Shaping a minibinder for a Moraxellaceae protein

The target is a Moraxellaceae protein annotated as containing an alkaline proteinase inhibitor/outer membrane lipoprotein Omp19 domain, and the sequence used here may be just one domain of it. The binding site lies mainly on strands and their connecting loops, where aromatic, polar and positively charged side chains mix.

Target sequence: MWKQVAALASGLLMSSIVTAADPKIESSKASLYVGKWVMACGTLAEINHLPNRHYMNFDKKYPNQSLTALVWNKDYRWFENRYGKIDNYVGYRFCVSGAIAATQNRLQINVTNPQFIRLMAD

Starting design, an 88-residue helical minibinder: QITFNEFANMSLKDLLRLFKRYVPEGSRERMKTLMRMLFESEDEEESEEILEQMYELLQSAGGYSSDGEEFNEDFDEFWEEFEESDDQ

Computed backbone of the complex, before any changes:
Amino acid sequence: MWKQVAALASGLLMSSIVTAADPKIESSKASLYVGKWVMACGTLAEINHLPNRHYMNFDKKYPNQSLTALVWNKDYRWFENRYGKIDNYVGYRFCVSGAIAATQNRLQINVTNPQFIRLMAD
Amino acid sequence: QITFNEFANMSLKDLLRLFKRYVPEGSRERMKTLMRMLFESEDEEESEEILEQMYELLQSAGGYSSDGEEFNEDFDEFWEEFEESDDQ
Repeated sequence: MWKQVAALASGLLMSSIVTAADPKIESSKASLYVGKWVMACGTLAEINHLPNRHYMNFDKKYPNQSLTALVWNKDYRWFENRYGKIDNYVGYRFCVSGAIAATQNRLQINVTNPQFIRLMAD
Repeated sequence: QITFNEFANMSLKDLLRLFKRYVPEGSRERMKTLMRMLFESEDEEESEEILEQMYELLQSAGGYSSDGEEFNEDFDEFWEEFEESDDQ
């Protein structure tokens, strides 16, 4: 009795779980997705290099940016190892994946792995 | 006169340059401790609290007056400690 029901339910549930995908959004629309995991894409307007962290600001420069990707300094060296100086790509289109948080009057994605930031080729 | 917001958004290089110029000898160890804490922090609220303490220390040590003392050699050793952390 339980054996048949368990087998059928397991098969259907696994199929449903695997098909979900993260929404791809324009970084200018980030305010609509607070608390959600997304892929946000837009123009990298600047990178602000602080002592322990780096802010990648999308669409406009601080304080008017649409979205900030925060990369802690310890993670940023992996980005430079993989991509070279990302500063050279200011003005280019990037996609960043992560959960959008609202902090201190900005929208932010914390990025710990360079696989979640991608330069979009023309 | 620099505001806290301007201070809190300085690069490491500019921040160390500022401290070489304005941090008196009696405050160096406290400032070095705060800098080490900042460099190791991976929390924005914690980082801002540390920056507030650094800003207050700088203000109490005489601020950014034109009569600030220049000193650089002991601070060059301090700077080298952080360059090793950034050298990658």

None of these binders has been made or tested, so every structure and outcome is a computed prediction.

At the start, the binder's Leu12 and Leu38 rest on the target's Pro51, while Leu38, Ser41 and Ser47 hydrogen-bond to its Asn52. Further contacts come from the binder's Glu42, Glu44 and Glu48. All mutations are in the binder, and each mutant is made from and compared with the best design so far.

The binder's Phe39, in helix 3, grazes the target's Pro51, Asn52 and Asn73, and Glu48, in helix 4, hydrogen-bonds to the target's Gln104. Is F39A+E48M good or bad for binding? Bad, by prediction. Ala39 only brushes Asn52, and Met48 only brushes the target's Arg53 and Gln104. The binder's Asn9 gains a hydrogen bond to the target's Tyr62, but Glu42 leaves the target's Trp72. Losing the bond to Gln104 may contribute, though either mutation could be responsible.

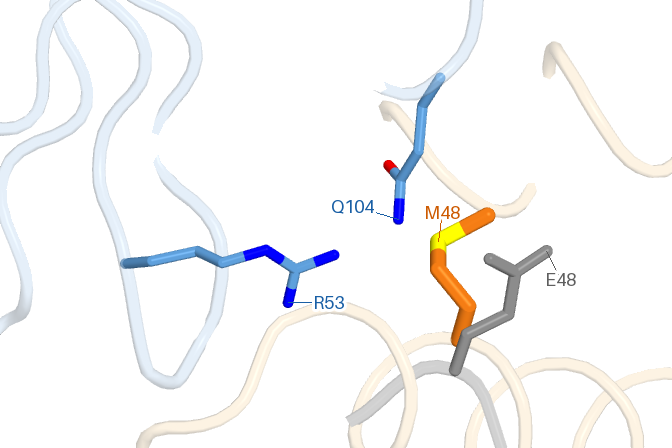
E48M beside the target's Arg53 and Gln104, with the old side chain gray, the new one orange and target residues blue. Here and below, any dashes link polar atoms that lie close in one sampled model; a bond that most other predictions lack is treated as absent in the text.

Ala8, in helix 1, lightly touches the target's Leu50, and Met10, in the following loop, skims its His49, Leu50 and Pro51. A8I+M10F would impair recognition of the target: true? True, the model expects weaker recognition. It cannot place this mutant reliably, so any crowding by the bulkier side chains remains a guess.

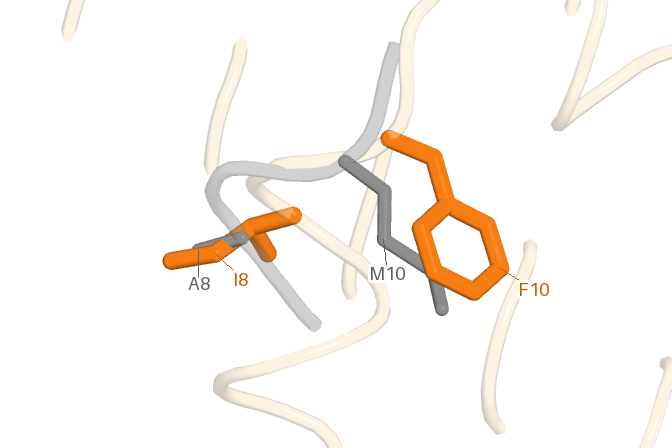
A8I+M10F, with no target residue near enough to be drawn.

Leu15, in helix 2, grazes the target's Pro51. Glu44, in helix 4, hydrogen-bonds to the target's Tyr55 and Gln108, lies against its Leu70 and Trp72, and forms a salt bridge with its Arg106. If we introduce L15S+E44N, does binding go down? Yes, predicted binding drops sharply. No dependable complex emerges. Asparagine is shorter than glutamate and uncharged, so it probably cannot sustain that network, while serine may also weaken the binder's core.

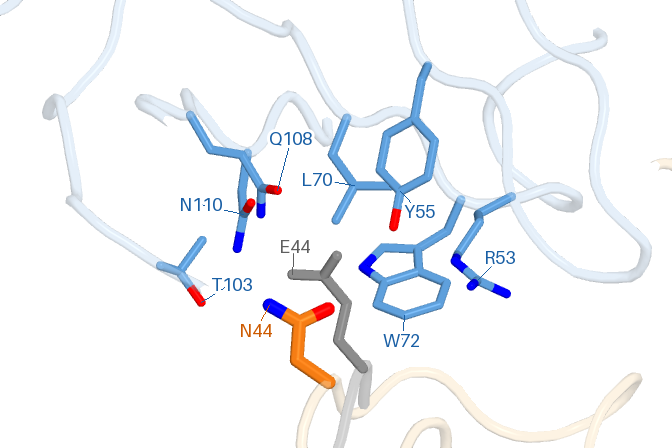
E44N among target residues including Tyr55, Leu70, Trp72 and Gln108.

Leu12, in helix 2, sits on the target's Pro51, and Glu42, in a loop, leans on its Trp72 and Lys74. Would you keep L12V+E42D or drop it? Drop it, since predicted binding suffers. The mutant's placement is uncertain. Both side chains become shorter, which may leave them less able to reach their partners.

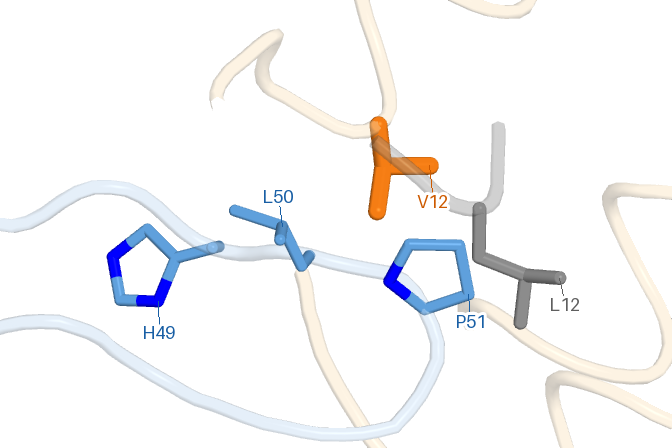
L12V near the target's His49, Leu50 and Pro51.

Asn9, in helix 1, makes only glancing contact with the target's Leu50 and Tyr62, as Phe39 does around its Pro51. Is N9Y+F39L good or bad for binding? Good, with a large predicted gain. Tyr9 settles against the target's Asn48, Tyr55 and Tyr62, and Leu39 sits firmly on Pro51. A broad ring plausibly suits the target's tyrosines, and leucine may fit the proline more closely, though the pair shares the credit. Both mutations carry forward into the new best design so far.

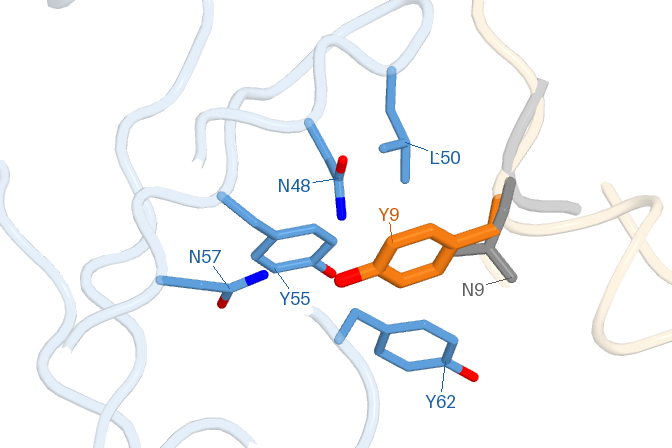
N9Y near the target's Asn48, Leu50, Tyr55, Asn57 and Tyr62.

Leu39 now rests on the target's Pro51, and Glu44 retains its polar links to the target's Tyr55, Arg106 and Gln108. L39Y+E44I would impair recognition: true? True, modelled recognition is weaker. Tyr39 merely grazes the Pro51 region, and Ile44 lies against the target's Leu70 and Trp72 without the hydrogen bonds or salt bridge. Nonpolar contact seems a poor substitute for those links, even though Tyr9 gains hydrogen bonds to the target's Asn48 and Asn57.

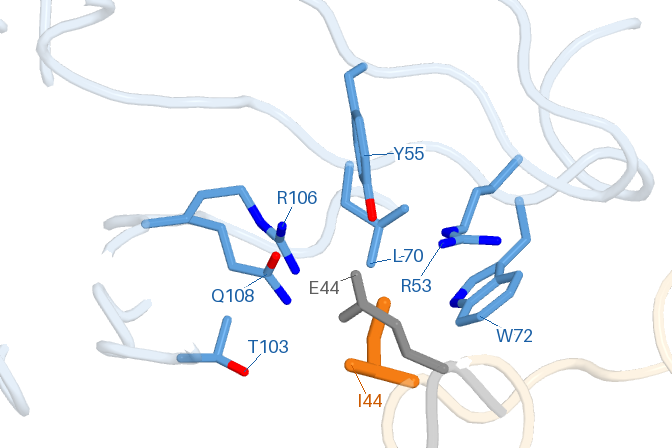
E44I among target residues including Tyr55, Leu70, Trp72, Arg106 and Gln108.

Tyr9 lies against the target's Asn48, Tyr55 and Tyr62, and Glu42 against its Trp72 and Lys74. If we introduce Y9D+E42F, does binding go down? Yes, it falls steeply in the prediction. The model finds no convincing way to seat this mutant. A small, charged aspartate probably cannot replace the ring at position 9, and phenylalanine removes a negative charge beside Lys74.

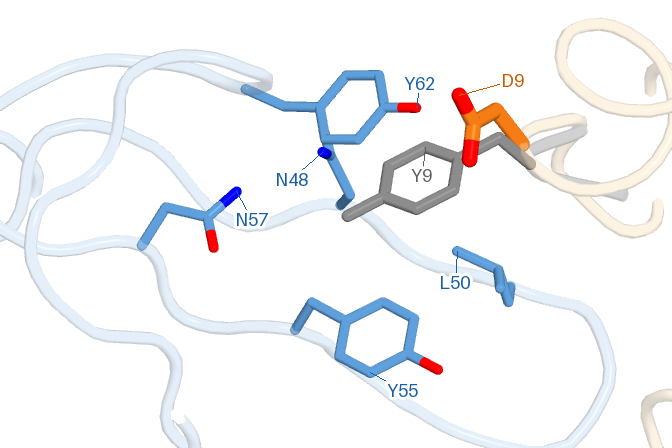
Y9D laid onto the earlier design's pose, near the target's Asn48, Tyr55 and Tyr62.

Leu12 rests on the target's Pro51, while Gln59, in helix 4, has no lasting contact with the target. Would you keep L12M+Q59M or drop it? Keep it, because predicted binding improves. Met12 still rests on Pro51 and Met59 stays out of the interface, so the contacts do not explain the gain. Flexible methionine might fit the proline better, or position 59 might help the fold. This becomes the best design so far, and both mutations carry forward.

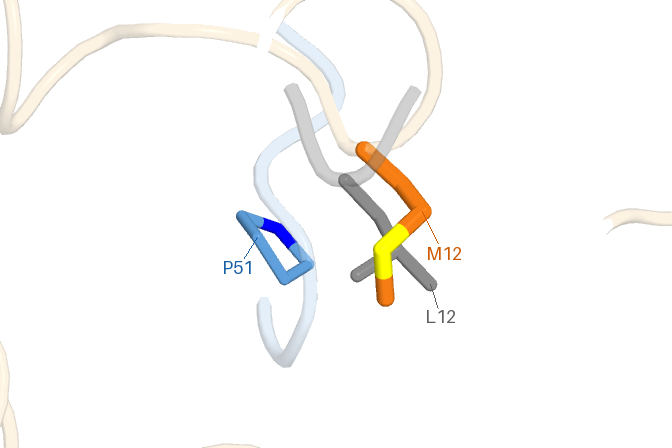
L12M beside the target's Pro51.

Glu42 leans on the target's Trp72 and Lys74, whereas Asp86, near the binder's C-terminus, has no steady partner on the target. Is E42D+D86V good or bad for binding? Bad, according to the model. Asp42 keeps Lys74 but loses Trp72, and Val86 makes no lasting contact. Aspartate has the same charge with one carbon fewer, so length may matter.

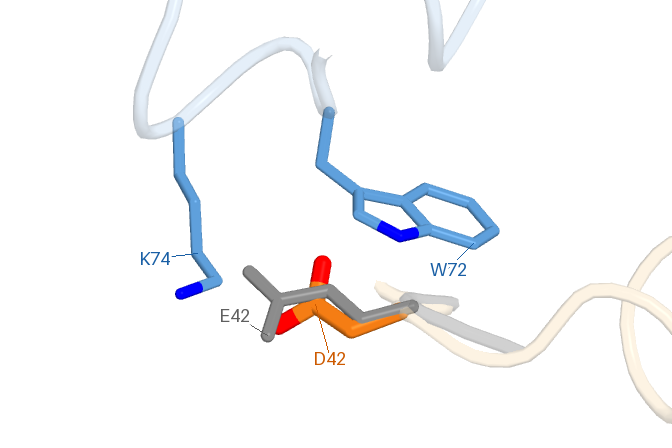
E42D beside the target's Trp72 and Lys74.

Glu80, in helix 5, also makes no steady contact with the target, unlike Glu42 beside Trp72 and Lys74. E42D+E80D would impair recognition: true? True, recognition is predicted to weaken. Asp80 stays clear, and this time Asp42 touches both Trp72 and Lys74. The contacts offer no explanation, but the recurrence casts suspicion on E42D.

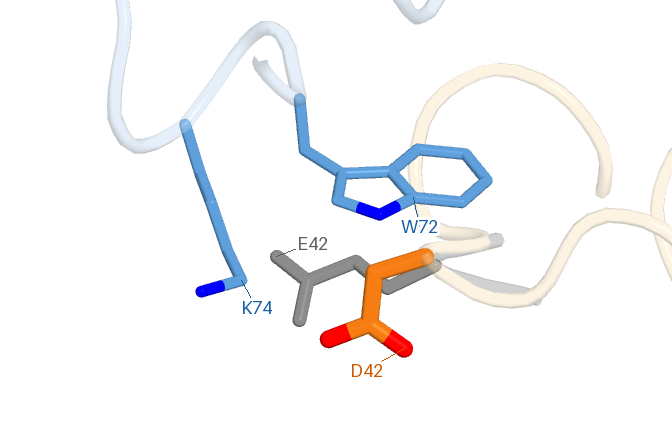
E42D with the target's Trp72 and Lys74.

Met12 covers the target's Pro51, and Glu42 meets its Trp72 and Lys74. If we introduce M12V+E42D, does binding go down? Yes, computed binding drops. Val12 and Asp42 keep the same partners, leaving the cause unclear. Both are less favorable in length for a close fit, perhaps, and valine also tends to suit helices poorly.

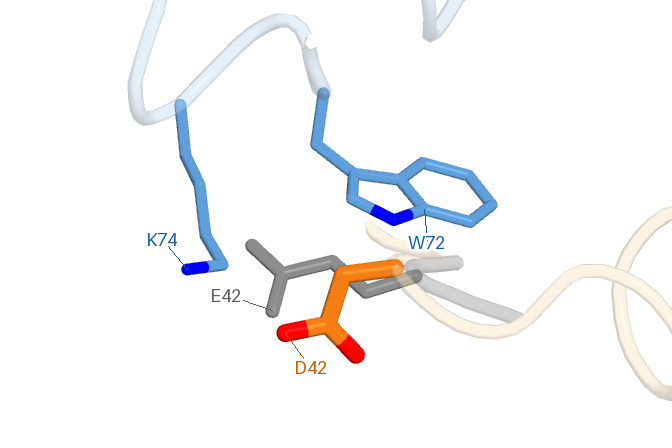
E42D next to the target's Trp72 and Lys74.

Leu39 sits on the target's Pro51, and Ser41, in the loop after helix 3, makes a backbone hydrogen bond to its Asn52. Would you keep L39F+S41A or drop it? Drop it, as predicted binding suffers badly. Ala41 preserves the bond, but Phe39 only skims Pro51, and Glu42 loses the target's Trp72. New hydrogen bonds from Tyr9 to the target's Asn48 and Asn57, and from Met12 to its His49, do not compensate. The ring may fit poorly, or serine may help shape the loop.

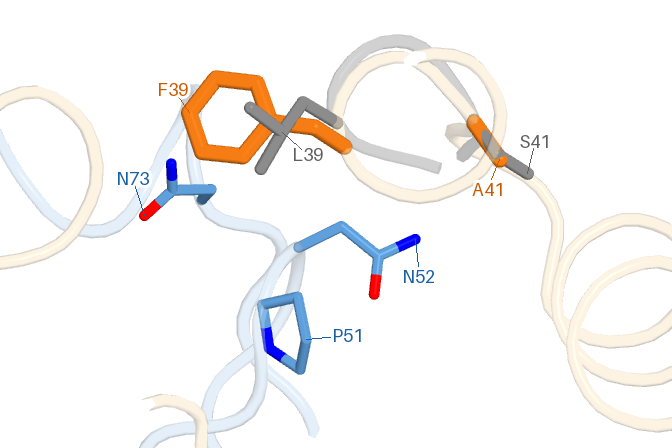
L39F+S41A near the target's Pro51, Asn52 and Asn73.

Ser11, in a loop, brushes the target's His49. Leu38, in helix 3, presses on the target's Pro51 and Asn52 and makes a backbone hydrogen bond to the latter. Is S11H+L38I good or bad for binding? Very bad, by prediction. No reliable arrangement is found. Isoleucine branches next to the backbone and might disturb this close fit, though the larger His11 could also interfere.

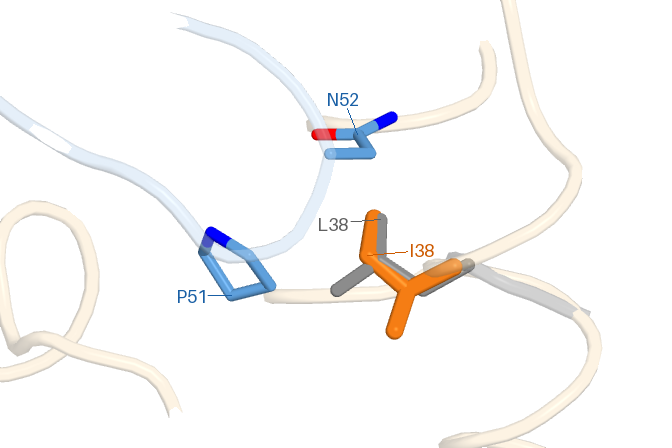
L38I beside the target's Pro51 and Asn52.

In the best design so far, Tyr9 lies on the target's Tyr55 and Tyr62, and Leu39 on its Pro51. Y9W+L39Q would impair recognition: true? Not true, predicted recognition stays about level. Trp9 keeps both tyrosines and adds the target's Asn48 and Leu50, while Gln39 only grazes Pro51 and Asn52. A gain from the larger ring may offset a loss at position 39, or both may be tolerated. Neither mutation carries forward.

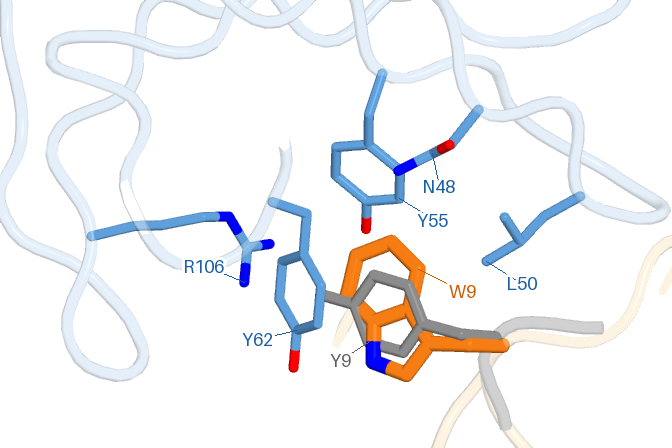
Y9W among the target's Asn48, Leu50, Tyr55, Tyr62 and Arg106.

Ala8 skims the target's Leu50, and Glu48 hydrogen-bonds to its Gln104. If we introduce A8L+E48A, does binding go down? Yes, the model expects a drop. Leu8 still only skims Leu50, and Ala48 has no steady contact. Tyr9 also slips off the target's Tyr55 and Tyr62, and Glu42 off its Lys74, suggesting that the added bulk or the missing hydrogen bond shifts the binder.

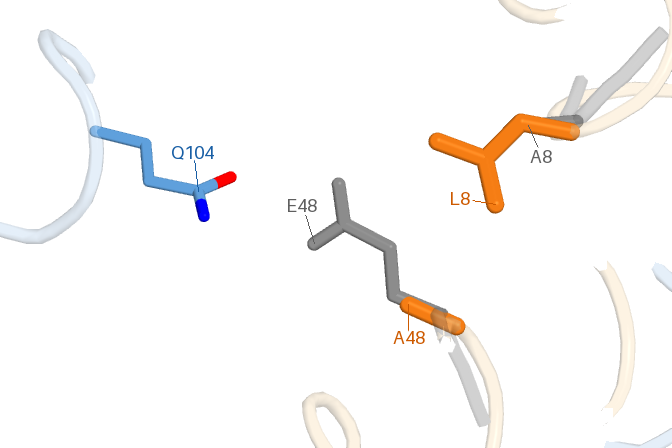
A8L+E48A, with the target's Gln104.

Met10 brushes the target's His49, Leu50 and Pro51, and Glu42 leans on its Trp72 and Lys74. Would you keep M10L+E42H or drop it? Either way, since predicted binding hardly shifts. Leu10 makes the same light contacts, and His42 keeps Lys74 but not Trp72. Neither the negative charge nor the tryptophan contact therefore seems essential at position 42. The best design so far is unchanged.

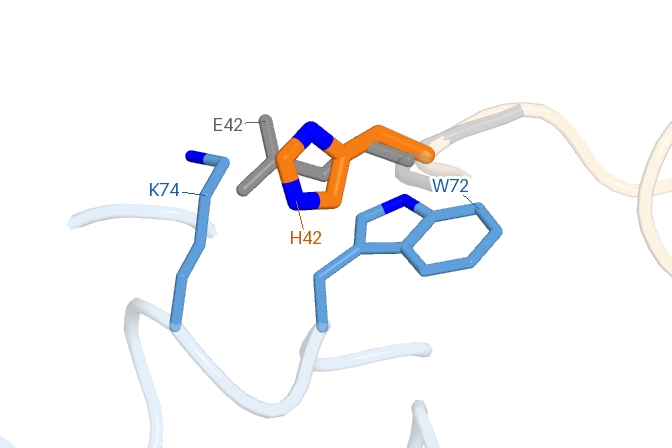
E42H beside the target's Trp72 and Lys74.

Ser41 makes its backbone hydrogen bond to the target's Asn52, next to Glu42 on the target's Trp72 and Lys74. Is S41N+E42D good or bad for binding? Bad, in the calculation. Asn41 keeps the bond, and Asp42 keeps both partners and even forms a salt bridge with Lys74. These contacts do not account for the decline; aspartate may suit the loop's shape less well.

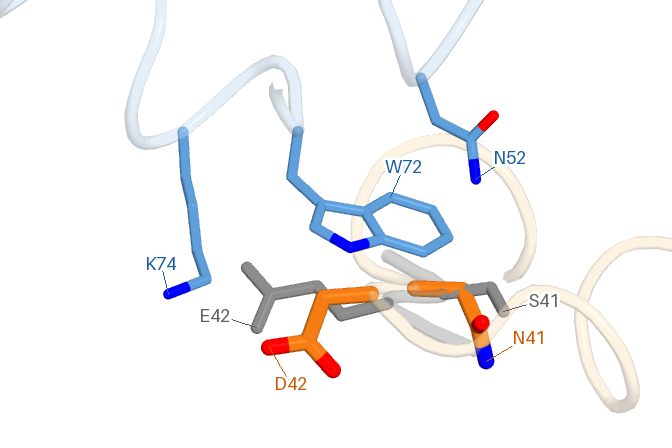
S41N+E42D near the target's Asn52, Trp72 and Lys74.

Tyr9 rests on the target's Tyr55 and Tyr62, and Met12 on its Pro51. Y9N+M12L, which restores both starting residues, would impair recognition: true? True, and the predicted loss is large. Leu12 still holds Pro51, but Asn9 only grazes the target's Leu50, Tyr62 and Arg106. The missing ring is the likelier cause, although position 12 may contribute.

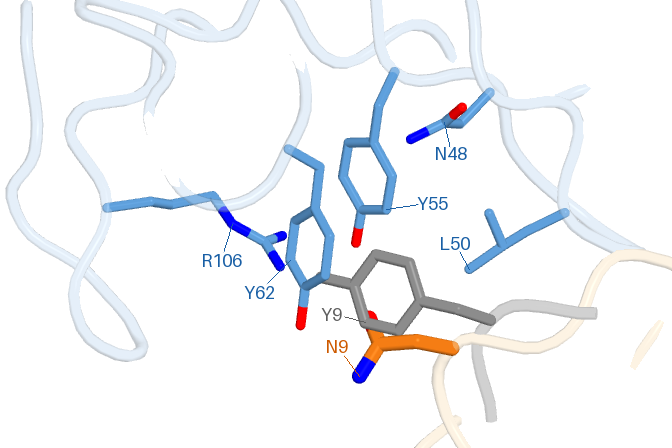
Y9N among the target's Asn48, Leu50, Tyr55, Tyr62 and Arg106.

With Tyr9 again on the target's Tyr55 and Tyr62 and Met12 on its Pro51, if we introduce Y9L+M12I, does binding go down? Yes, modelled binding plunges. Ile12 stays on Pro51, but Leu9 only brushes the target's Leu50, and Glu48 loses its hydrogen bond to the target's Gln104. Hydrophobicity alone appears insufficient at position 9 without a ring's reach and breadth.

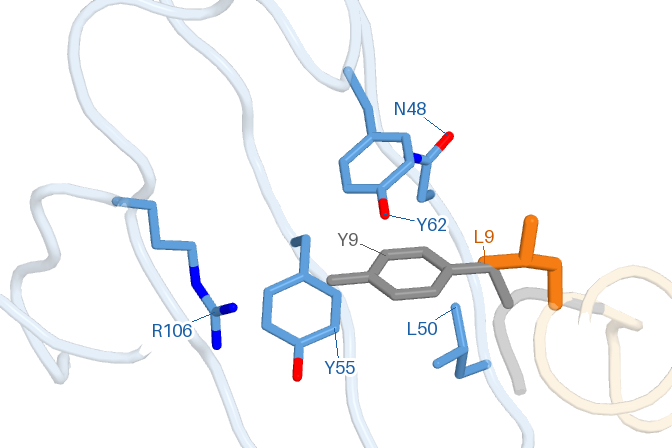
Y9L among the target's Asn48, Leu50, Tyr55, Tyr62 and Arg106.

The best design overall carries N9Y+L12M+F39L+Q59M. It is predicted to bind far better than the starting design, and its interface is modelled with confidence.

Final sequence: QITFNEFAYMSMKDLLRLFKRYVPEGSRERMKTLMRMLLESEDEEESEEILEQMYELLMSAGGYSSDGEEFNEDFDEFWEEFEESDDQ

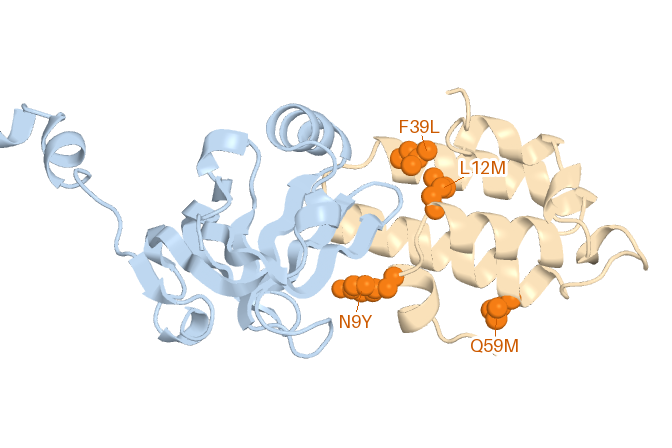
The final complex, with the target pale blue, the binder pale orange and side chains that differ from the start as orange spheres.

Because the mutations come in pairs, the lessons for single positions are inferences. The predictions favor a large aromatic side chain at binder position 9, tyrosine or possibly tryptophan, against the target's Tyr55 and Tyr62. Around the target's Pro51 they favor flexible nonpolar side chains, with methionine at binder position 12 and leucine at 38 and 39. The binder's Leu38, Ser41 and Ser47 supply hydrogen bonds to the target's Asn52.

They also favor keeping the binder's glutamates: Glu44 for the target's Tyr55, Arg106 and Gln108, Glu48 for its Gln104, and Glu42 for its Trp72 and Lys74, although histidine appears tolerable at 42. On the binder, they argue against small or aliphatic residues at 9, extra bulk at 8, valine or isoleucine at 12, aromatic rings at 39, loss of the carboxylate at 44 or 48, and aspartate at 42, which accompanies weaker predicted binding in every pairing tried.